# Mutating a minibinder against the UPF0102 protein DEQ75_02000

The surface covered by the binder lies mainly along a helix near the N-terminus of the target, the UPF0102 protein DEQ75_02000 from Pseudomonadota. This helix presents a strip of hydrophobic side chains bordered by polar and positively charged ones. None of the structures or effects described here has been tested experimentally; all are computed predictions.

Target sequence: MTKSRKKAEWNGRMAEHLVALFYRIRGYRLLHRRYRCHGGEIDLIMTRRSTFAFIEVKWRARADTPLDAVLPGPRQRRRIRAAASHFLAGIGMMEPVCRFDIVILSGWLNWLIYADTD

Starting binder, 94 residues: MSAEEQLEALRRRAGKAFKAAYKELKKRDPALARRFKEDFDLVRELIEMFMLGLADDPEIREDFGRYYRLVKQAVRIAFEAYGLDPSFLDEFPD

The predicted pose of the binder on its target:
């Protein structure tokens, strides 16, 4: 459904803004939105003190969609890690403190922050 | 009141509240005021996206109430994060 996909795209864009706001009020600074490199991409790159947060934002259009259907699979996780590595190499940090967060929004009022420490 | 009129009223009132709060916060703590402004700029962008979508996209118009509540919550969060009073939002029920 073309209408349904356009609405999902709008929800995703609005979700990214909300997630950025959420992290900013927790003390993070926004460095990049929709960072892309060869073989990698990530929705948000943010930093607080000496910690870098690499954040993927997922909009769950249906409340009954299983979480495993929206969580990144192995390929997407590799792409997120590739984007993080590319970014960090560009700023010259060798062993920065990093966190990889997956933020899932369901119905705008239900926020799940899933830390992917692997 | 039309969807466009409701959203524009909220936009104007939130902008007025922002200007007043920013002015007072800047007197006390200019660095904190700058952070507040940066955070509120994200809210301003959300409102602008919603205004454009409302004008151009029937799907956004059909779901006006959900987006309207989202924008109000974003305004509330931005004020509360800085200890600022968001009660002017009570003028704008769902």
């Amino acid at each position: 459904m073309t209408k349904s996909r356009k609405k999902a795209e709008w929800n995703g864009r609005m979700a990214e803004h909300l997630v950025a706001l959420f992290y900013r009020i927790r003390g993070y600074r926004l460095l990049h939105r929709r960072y892309r490199c060869h073989g990698g991409e990530i929705d948000l790159i943010m930093t607080r003190r000496s910690t870098f947060a690499f954040i993927e934002v997922k909009w769950r259009a249906r409340a009954d969609t299983p979480l495993d259907a929206v969580l990144p699979g192995p390929r997407q996780r590799r792409r997120i890690r590739a984007a993080a590595s590319h970014f960090l190499a560009g700023i010259g940090m060798m062993e920065p403190v990093c966190r990889f967060d997956i933020v899932i929004l369901s119905g705008w009022l239900n926020w799940l922050i899933y830390a992917d420490t692997d | 009141m039309s969807a466009e009129e409701q959203l524009e009223a909220l936009r104007r009132r939130a902008g007025k509240a922002f200007k007043a709060a920013y002015k007072e916060l800047k007197k006390r703590d200019p660095a904190l005021a700058r952070r507040f402004k940066e955070d509120f700029d994200l809210v301003r962008e959300l409102i602008e996206m919603f205004m454009l979508g409302l004008a151009d996209d029937p799907e956004i118009r059909e779901d006006f109430g959900r987006y309207y509540r989202l924008v109000k919550q974003a305004v509330r969060i931005a004020f509360e994060a800085y200890g600022l009073d968001p009660s002017f939002l009570d003028e704008f029920p769902d």

The binder approaches with its second and third helices. Its Leu42, Leu46, Met49 and Leu70 cover the hydrophobic strip, while acidic side chains pair with target Lys7 and Arg24 at either end. Each step mutates the running best, initially the starting design, and is judged against it.

## Step 1: D39L+I77V

Binder Asp39, in helix 2, lies against target Leu21 and forms a salt bridge with Arg24. Binder Ile77, in helix 3, grazes target Ile25. D39L+I77V is predicted to strongly disfavor binding, and the pair is dropped. No reliable bound arrangement emerges. Leucine cannot pair with the charge of arginine, so the lost salt bridge is a likely cause, although the two mutations are not tested separately.

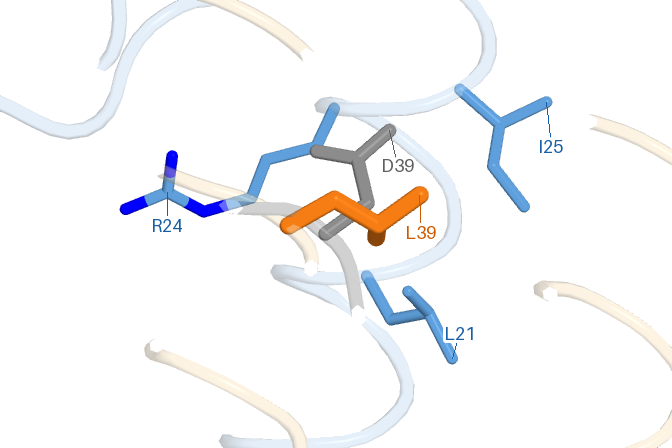
D39L near target Leu21, Arg24 and Ile25, with the old side chain in gray, the new one in orange and target residues in blue. Dashes in these pictures mark polar contacts in a single prediction; some don't hold up in repeat predictions, and the text doesn't count them.

## Step 2: L42A

Binder Leu42, in helix 2, rests on target Ala20, Leu21 and Arg24. Introduced into the binder, L42A compromises the predicted affinity and is not kept. The variant cannot be placed on the target with confidence. Alanine is probably too short to fill the space that leucine occupies over the hydrophobic strip.

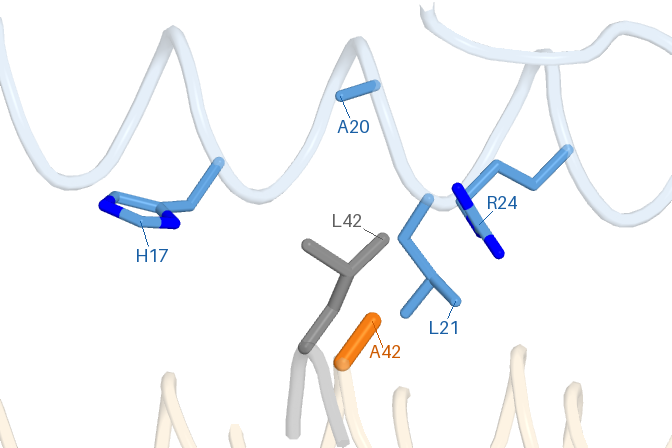
L42A beside target His17, Ala20, Leu21 and Arg24.

## Step 3: Y67E

Binder Tyr67, in helix 3, hydrogen-bonds to target Asn11 and leans on Met14. Modelled with the target, the Y67E variant is seemingly a much weaker binder and is set aside. Its position on the target is uncertain. Tyrosine combines a ring for packing with a polar tip, and glutamate presumably cannot serve both purposes.

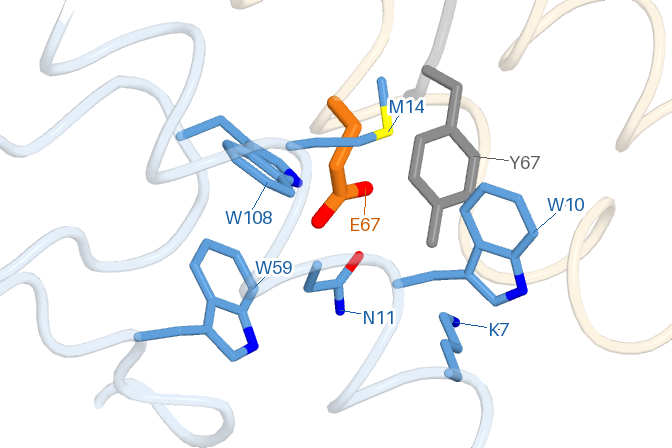
Y67E, laid onto the earlier design's pose, near target Trp10, Asn11 and Met14.

## Step 4: E45I+E59R

Binder Glu45, in helix 2, touches and hydrogen-bonds to target His17, while binder Glu59, in helix 3, meets target Lys3. The E45I+E59R variant shows greatly reduced predicted binding and is discarded. No dependable complex is obtained. Isoleucine's side chain cannot hydrogen-bond, and arginine brings positive charge toward a lysine; either could be responsible.

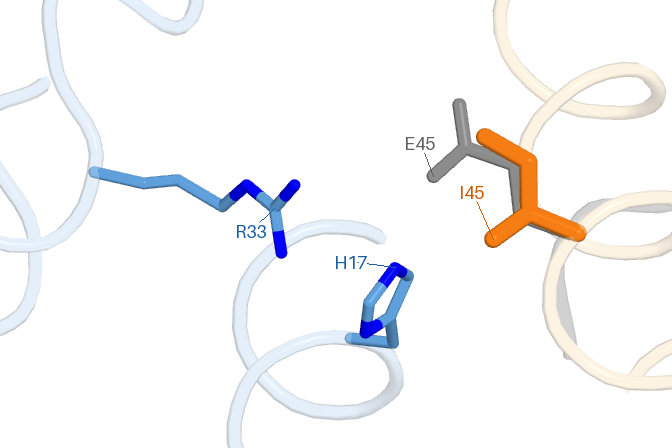
E45I, laid onto the earlier design's pose, with target His17 and Arg33.

## Step 5: E45Y+A74M

Binder Glu45, the partner of target His17, now changes together with binder Ala74, a helix 3 residue that brushes target Leu18 and Leu21. E45Y+A74M is computed to disfavor binding heavily, so neither mutation is kept. The binding mode is unresolved. Both replacements are bulkier and may crowd the interface, and tyrosine also removes a negative charge facing a basic surface.

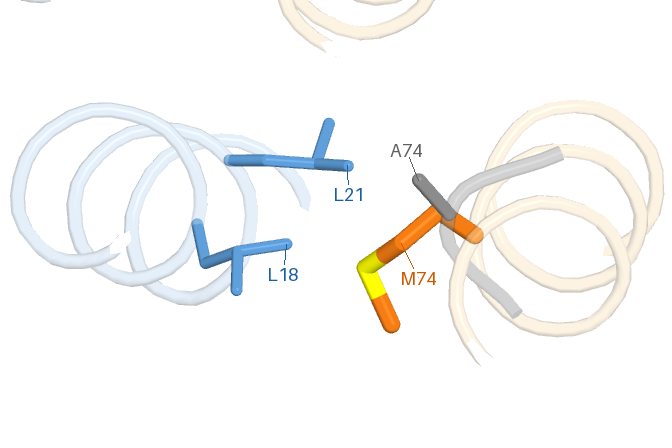
A74M beside target Leu18 and Leu21.

## Step 6: L46R+A74S

Binder Leu46, in helix 2, sits among target Met14, His17 and Leu18, and binder Ala74 just reaches target Leu18 and Leu21. Introducing L46R+A74S severely compromises the expected affinity, and the running best is unchanged. No convincing complex forms in the model. Burying a charge and a hydroxyl against this largely nonpolar patch is probably costly.

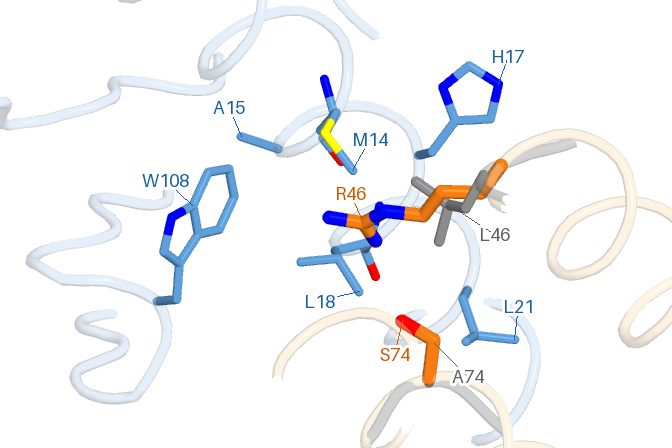
L46R+A74S, laid onto the earlier design's pose, near target Met14, His17, Leu18 and Leu21.

## Step 7: A78M

Binder Ala78, in helix 3, makes no consistent contact with the target. Modelled in the complex, the A78M variant is seemingly a stronger binder and becomes the running best. Methionine makes only glancing contact with target Ile25. Its long, flexible side chain may fill space at the end of the hydrophobic strip, though so light a contact is an incomplete explanation.

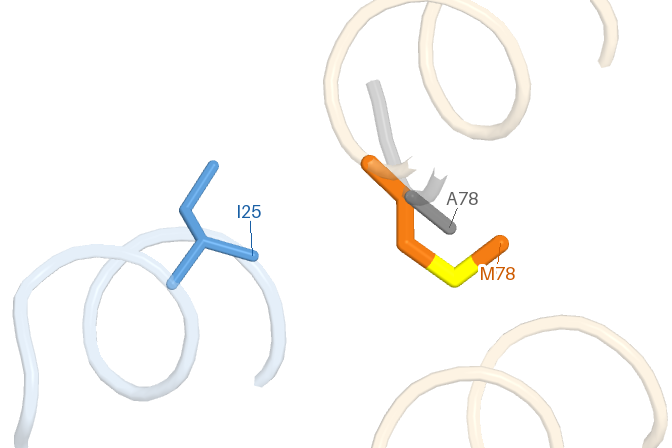
A78M beside target Ile25.

## Step 8: D39N+R69Y

Binder Asp39 contacts target Leu21 and keeps its salt bridge to Arg24, while binder Arg69, in helix 3, skims target Trp108. The D39N+R69Y variant shows sharply reduced predicted binding and is dropped. Its contacts cannot be assigned reliably. Asparagine retains the shape of aspartate but loses its charge, which again suggests the salt bridge matters, although R69Y may contribute.

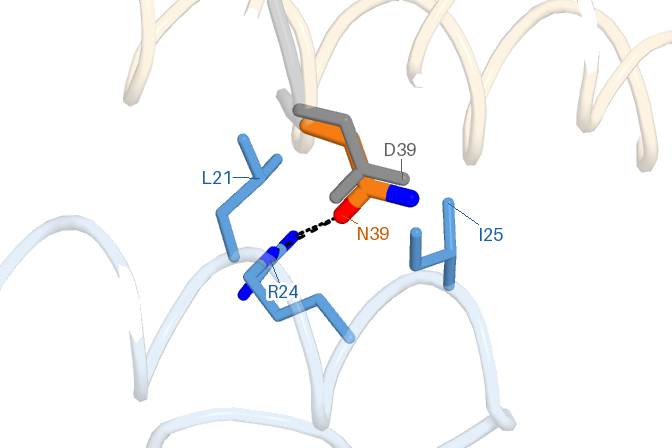
D39N near target Leu21, Arg24 and Ile25.

## Step 9: L46M+D63E

In the running best, binder Leu46 covers target Met14 and Leu18, and binder Asp63, in helix 3, forms a salt bridge with target Lys7. L46M+D63E is predicted to disfavor binding and is not retained. Glutamate preserves the bridge, while methionine touches target Met14 and His17 but leaves Leu18. Binder Arg35 also comes close to the like-charged target Arg29. Altered packing or this repulsion could account for the decline.

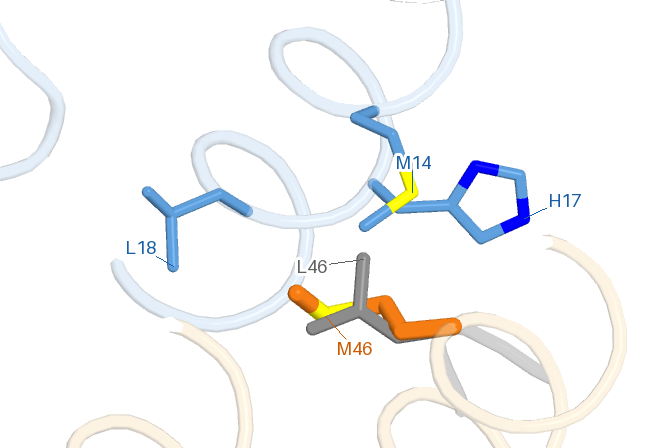
L46M among target Met14, His17 and Leu18.

## Step 10: D63E+P86A

Binder Asp63, paired with target Lys7, now changes alongside binder Pro86, a loop residue with no persistent target contact. Introduced together, D63E+P86A give a much poorer computed affinity, and both are discarded. The salt bridge survives and the alanine gains no contact, so the contacts do not explain the loss. D63E is common to this step and the previous one, but is not examined alone.

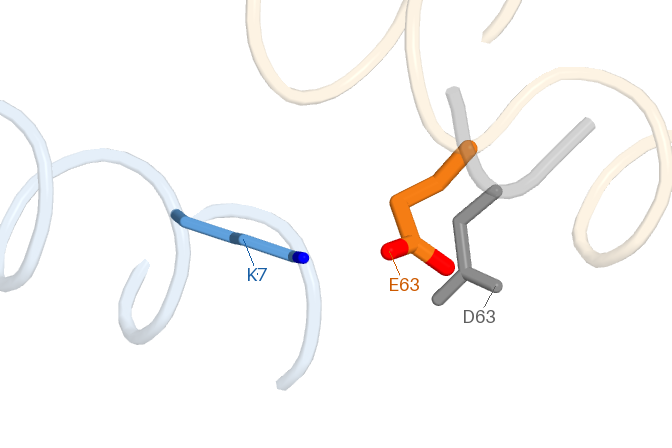
D63E beside target Lys7.

## Step 11: Y68M+I77T

In binder helix 3, Tyr68 has no regular target partner and Ile77 grazes target Ile25. The modelled Y68M+I77T variant appears to bind more strongly, and both mutations join A78M in the running best. Threonine lies against target Trp108 and hydrogen-bonds to it. Binder Ala74 also meets this tryptophan, and binder Arg66 bonds to the backbone of target Ser106, while binder Ala81 leaves target Ile25. A better grip on the tryptophan's loop plausibly explains the gain, though an indirect contribution from Y68M remains possible.

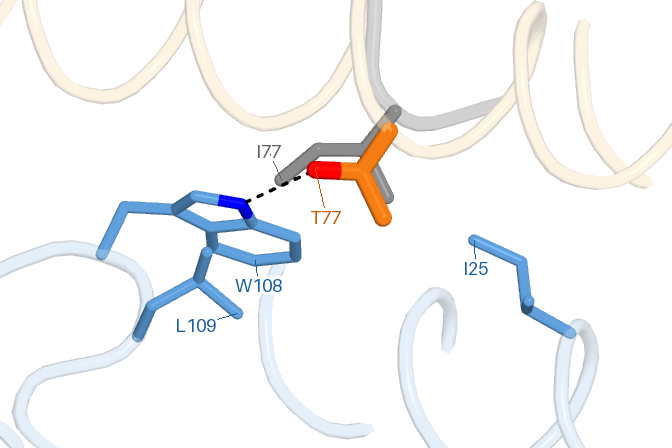
I77T with target Ile25, Trp108 and Leu109.

## Step 12: K23R+V71I

Neither binder Lys23, in helix 1, nor binder Val71, in helix 3, consistently touches the target. The K23R+V71I variant shows improved predicted binding and becomes the running best. The new side chains make no steady contact either, but others shift. Binder Leu46 and Met49 gain packing against target Trp10, as does binder Leu70 against target Met14. Binder Leu42 leaves target Arg24, and hydrogen bonds from binder Met49 and Arg66 to target Trp10 and Ser106, respectively, disappear. The benefit seems indirect, perhaps arising from how the binder's helices fit together.

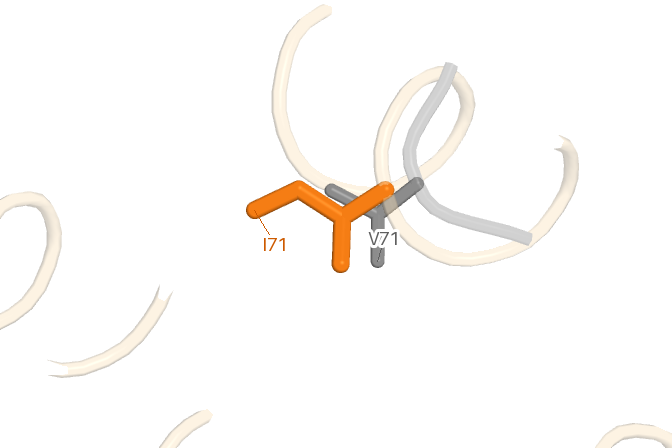
V71I, with no target residue close enough to be drawn.

## Step 13: R66K+Y67R

Binder Arg66, in helix 3, now rests on target Trp59 and hydrogen-bonds to the backbone of Ala61. Binder Tyr67 contacts target Trp10 and Met14 and bonds to Asn11. R66K+Y67R is expected to strongly disfavor binding and is rejected. No well-defined complex results. As with Y67E, losing the aromatic ring is a plausible cause, and the shorter lysine may also miss the backbone bond.

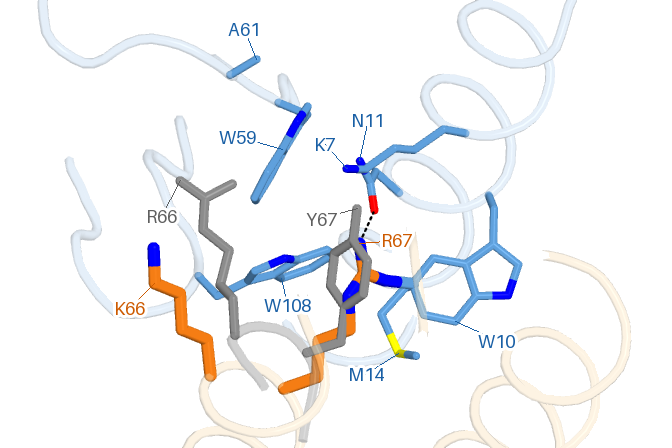
R66K+Y67R near target Trp10, Asn11, Met14, Trp59 and Ala61.

## Step 14: Q73M

Binder Gln73, in helix 3, lies against target Trp108 and hydrogen-bonds to it through the binder backbone. Introduced into the binder, Q73M greatly lowers the predicted affinity and is not kept. Methionine meets target Leu109 instead. Some packing is gained elsewhere, but binder Leu46 leaves target Trp10, and binder Arg35 and Asp57 lose their bonds to the target backbone. Such distant changes suggest that the whole binder settles differently.

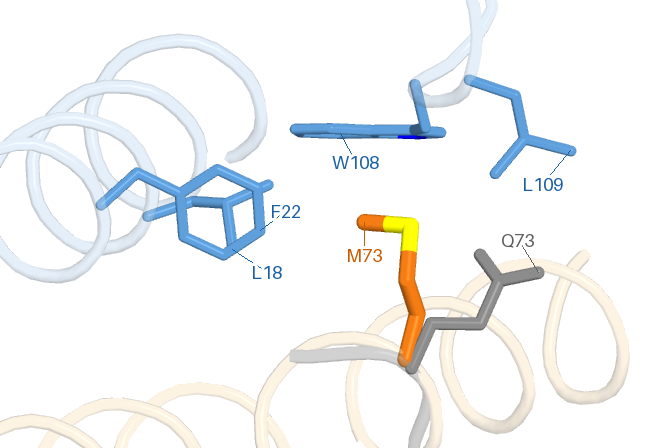
Q73M with target Leu18, Phe22, Trp108 and Leu109.

## Step 15: D39W+M78Y

Binder Asp39 and Met78 both now touch target Leu21, and the aspartate still pairs with target Arg24. In the model, the D39W+M78Y variant is seemingly a far weaker binder, and the running best stands. No trustworthy placement is found. Two large rings may overcrowd this patch, in addition to the loss of the salt bridge.

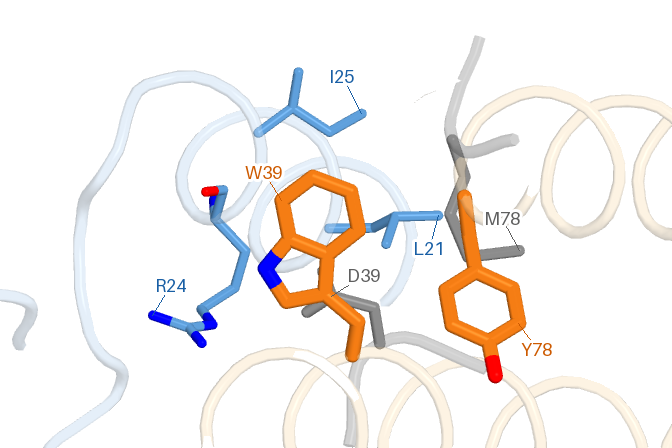
D39W+M78Y near target Leu21, Arg24 and Ile25.

## Step 16: Q73L

Binder Gln73, which contacts target Trp108, is changed to leucine. The Q73L variant shows much reduced computed binding and is dropped. Leucine only brushes target Leu109. Despite new packing elsewhere, binder Arg35 again loses its bond to the backbone of target Tyr28, and binder Leu46 leaves target Trp10. Both nonpolar replacements give up this position's tryptophan contact, suggesting that glutamine helps set the local geometry.

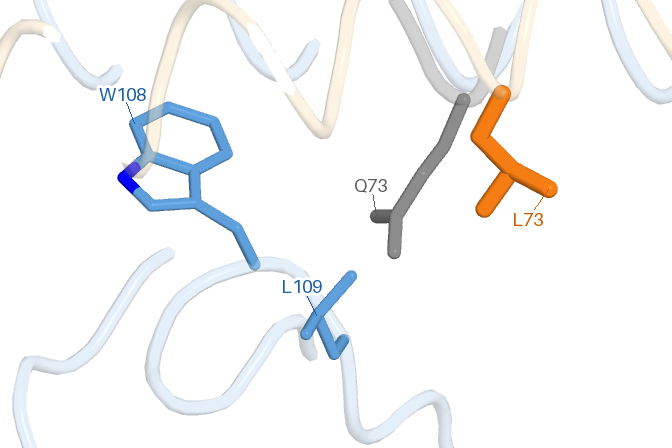
Q73L beside target Trp108 and Leu109.

## Step 17: M49F+D57P

Binder Met49, in helix 2, lies across target Trp10, Arg13 and His17, while binder Asp57, in a loop, hydrogen-bonds to the backbone of target Lys7. M49F+D57P is predicted to disfavor binding heavily and is discarded. Phenylalanine trades target His17 for Met14, and proline touches target Lys6 and Trp10 without the former bond. Binder Glu45 loses its bond to target His17, and binder Asp39 and Leu42 lose some packing. Either of the stiffer residues might displace helix 2.

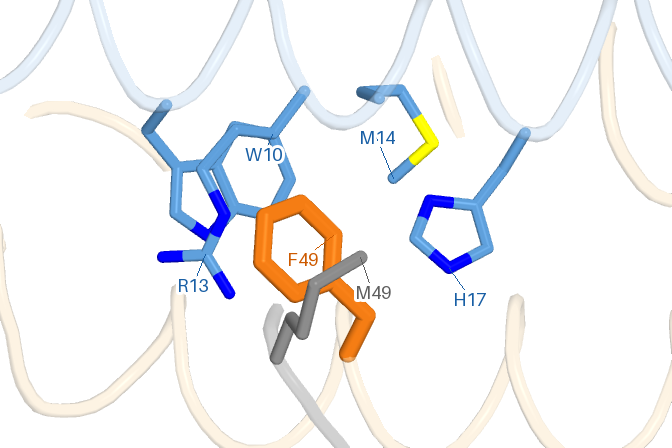
M49F among target Trp10, Arg13, Met14 and His17.

## Step 18: D39E

Binder Asp39, which touches target Leu21 and pairs with Arg24, is lengthened by one methylene group. Introduced alone, D39E severely compromises the predicted affinity and is not retained. The bound arrangement becomes uncertain. Because the charge is conserved, the position probably also demands the short reach of aspartate, an inference consistent with the leucine, asparagine and tryptophan variants.

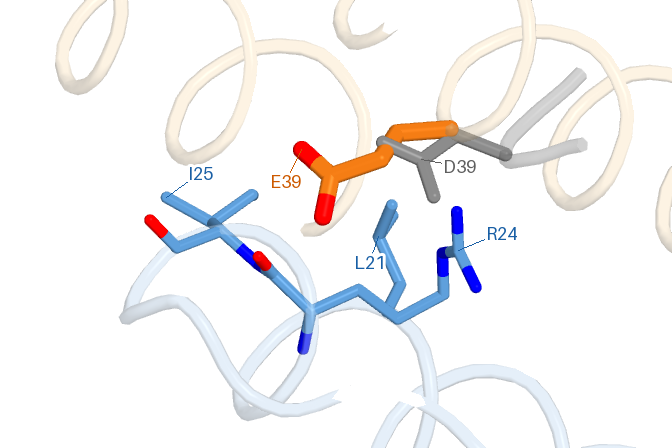
D39E near target Leu21, Arg24 and Ile25.

## The design carrying K23R+Y68M+V71I+I77T+A78M

The overall best is the design from step 12, which is predicted to bind far better than the starting design.

Final sequence: MSAEEQLEALRRRAGKAFKAAYRELKKRDPALARRFKEDFDLVRELIEMFMLGLADDPEIREDFGRYMRLIKQAVRTMFEAYGLDPSFLDEFPD

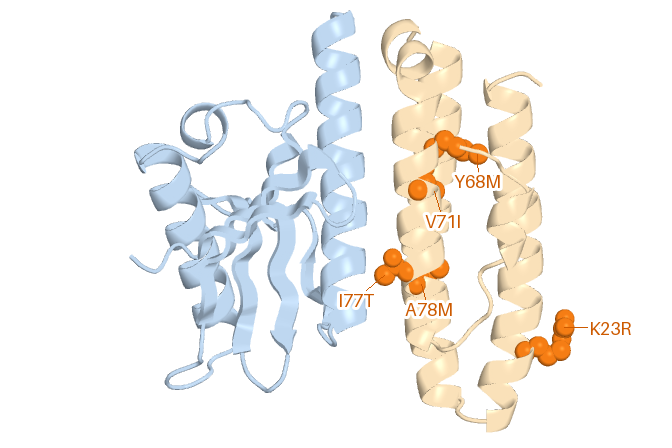
The whole final complex, with the target in pale blue, the binder in pale orange and side chains that differ from the start as orange spheres.

## What this target wants from a binder

The predictions favor a close hydrophobic fit over target Trp10, Met14, Leu18 and Leu21. Binder Leu42, Leu46, Met49 and Leu70 supply it, with Tyr67 adding both a ring and a hydrogen bond to target Asn11. Methionine at binder position 78 extends this cover and is the only retained mutation evaluated alone.

Around that core, the models favor acidic partners for the target's polar and basic residues: binder Glu38 and Asp39 for target Arg24, Glu45 for target His17 and Arg33, and Asp63 for target Lys7. At target Trp108, they favor the polar binder residues Gln73 and Thr77 beside a small Ala74, although the threonine was evaluated only together with Y68M.

The predictions argue most directly against lengthening binder Asp39, shrinking Leu42, making Tyr67 acidic or making Gln73 nonpolar. Paired mutations also counsel caution about charge at binder position 46, losing the acid at 45, lengthening it at 63, and adding rings at 49 or 78. On this surface, predicted binding appears to depend on side-chain length and shape as well as on charge and hydrophobicity.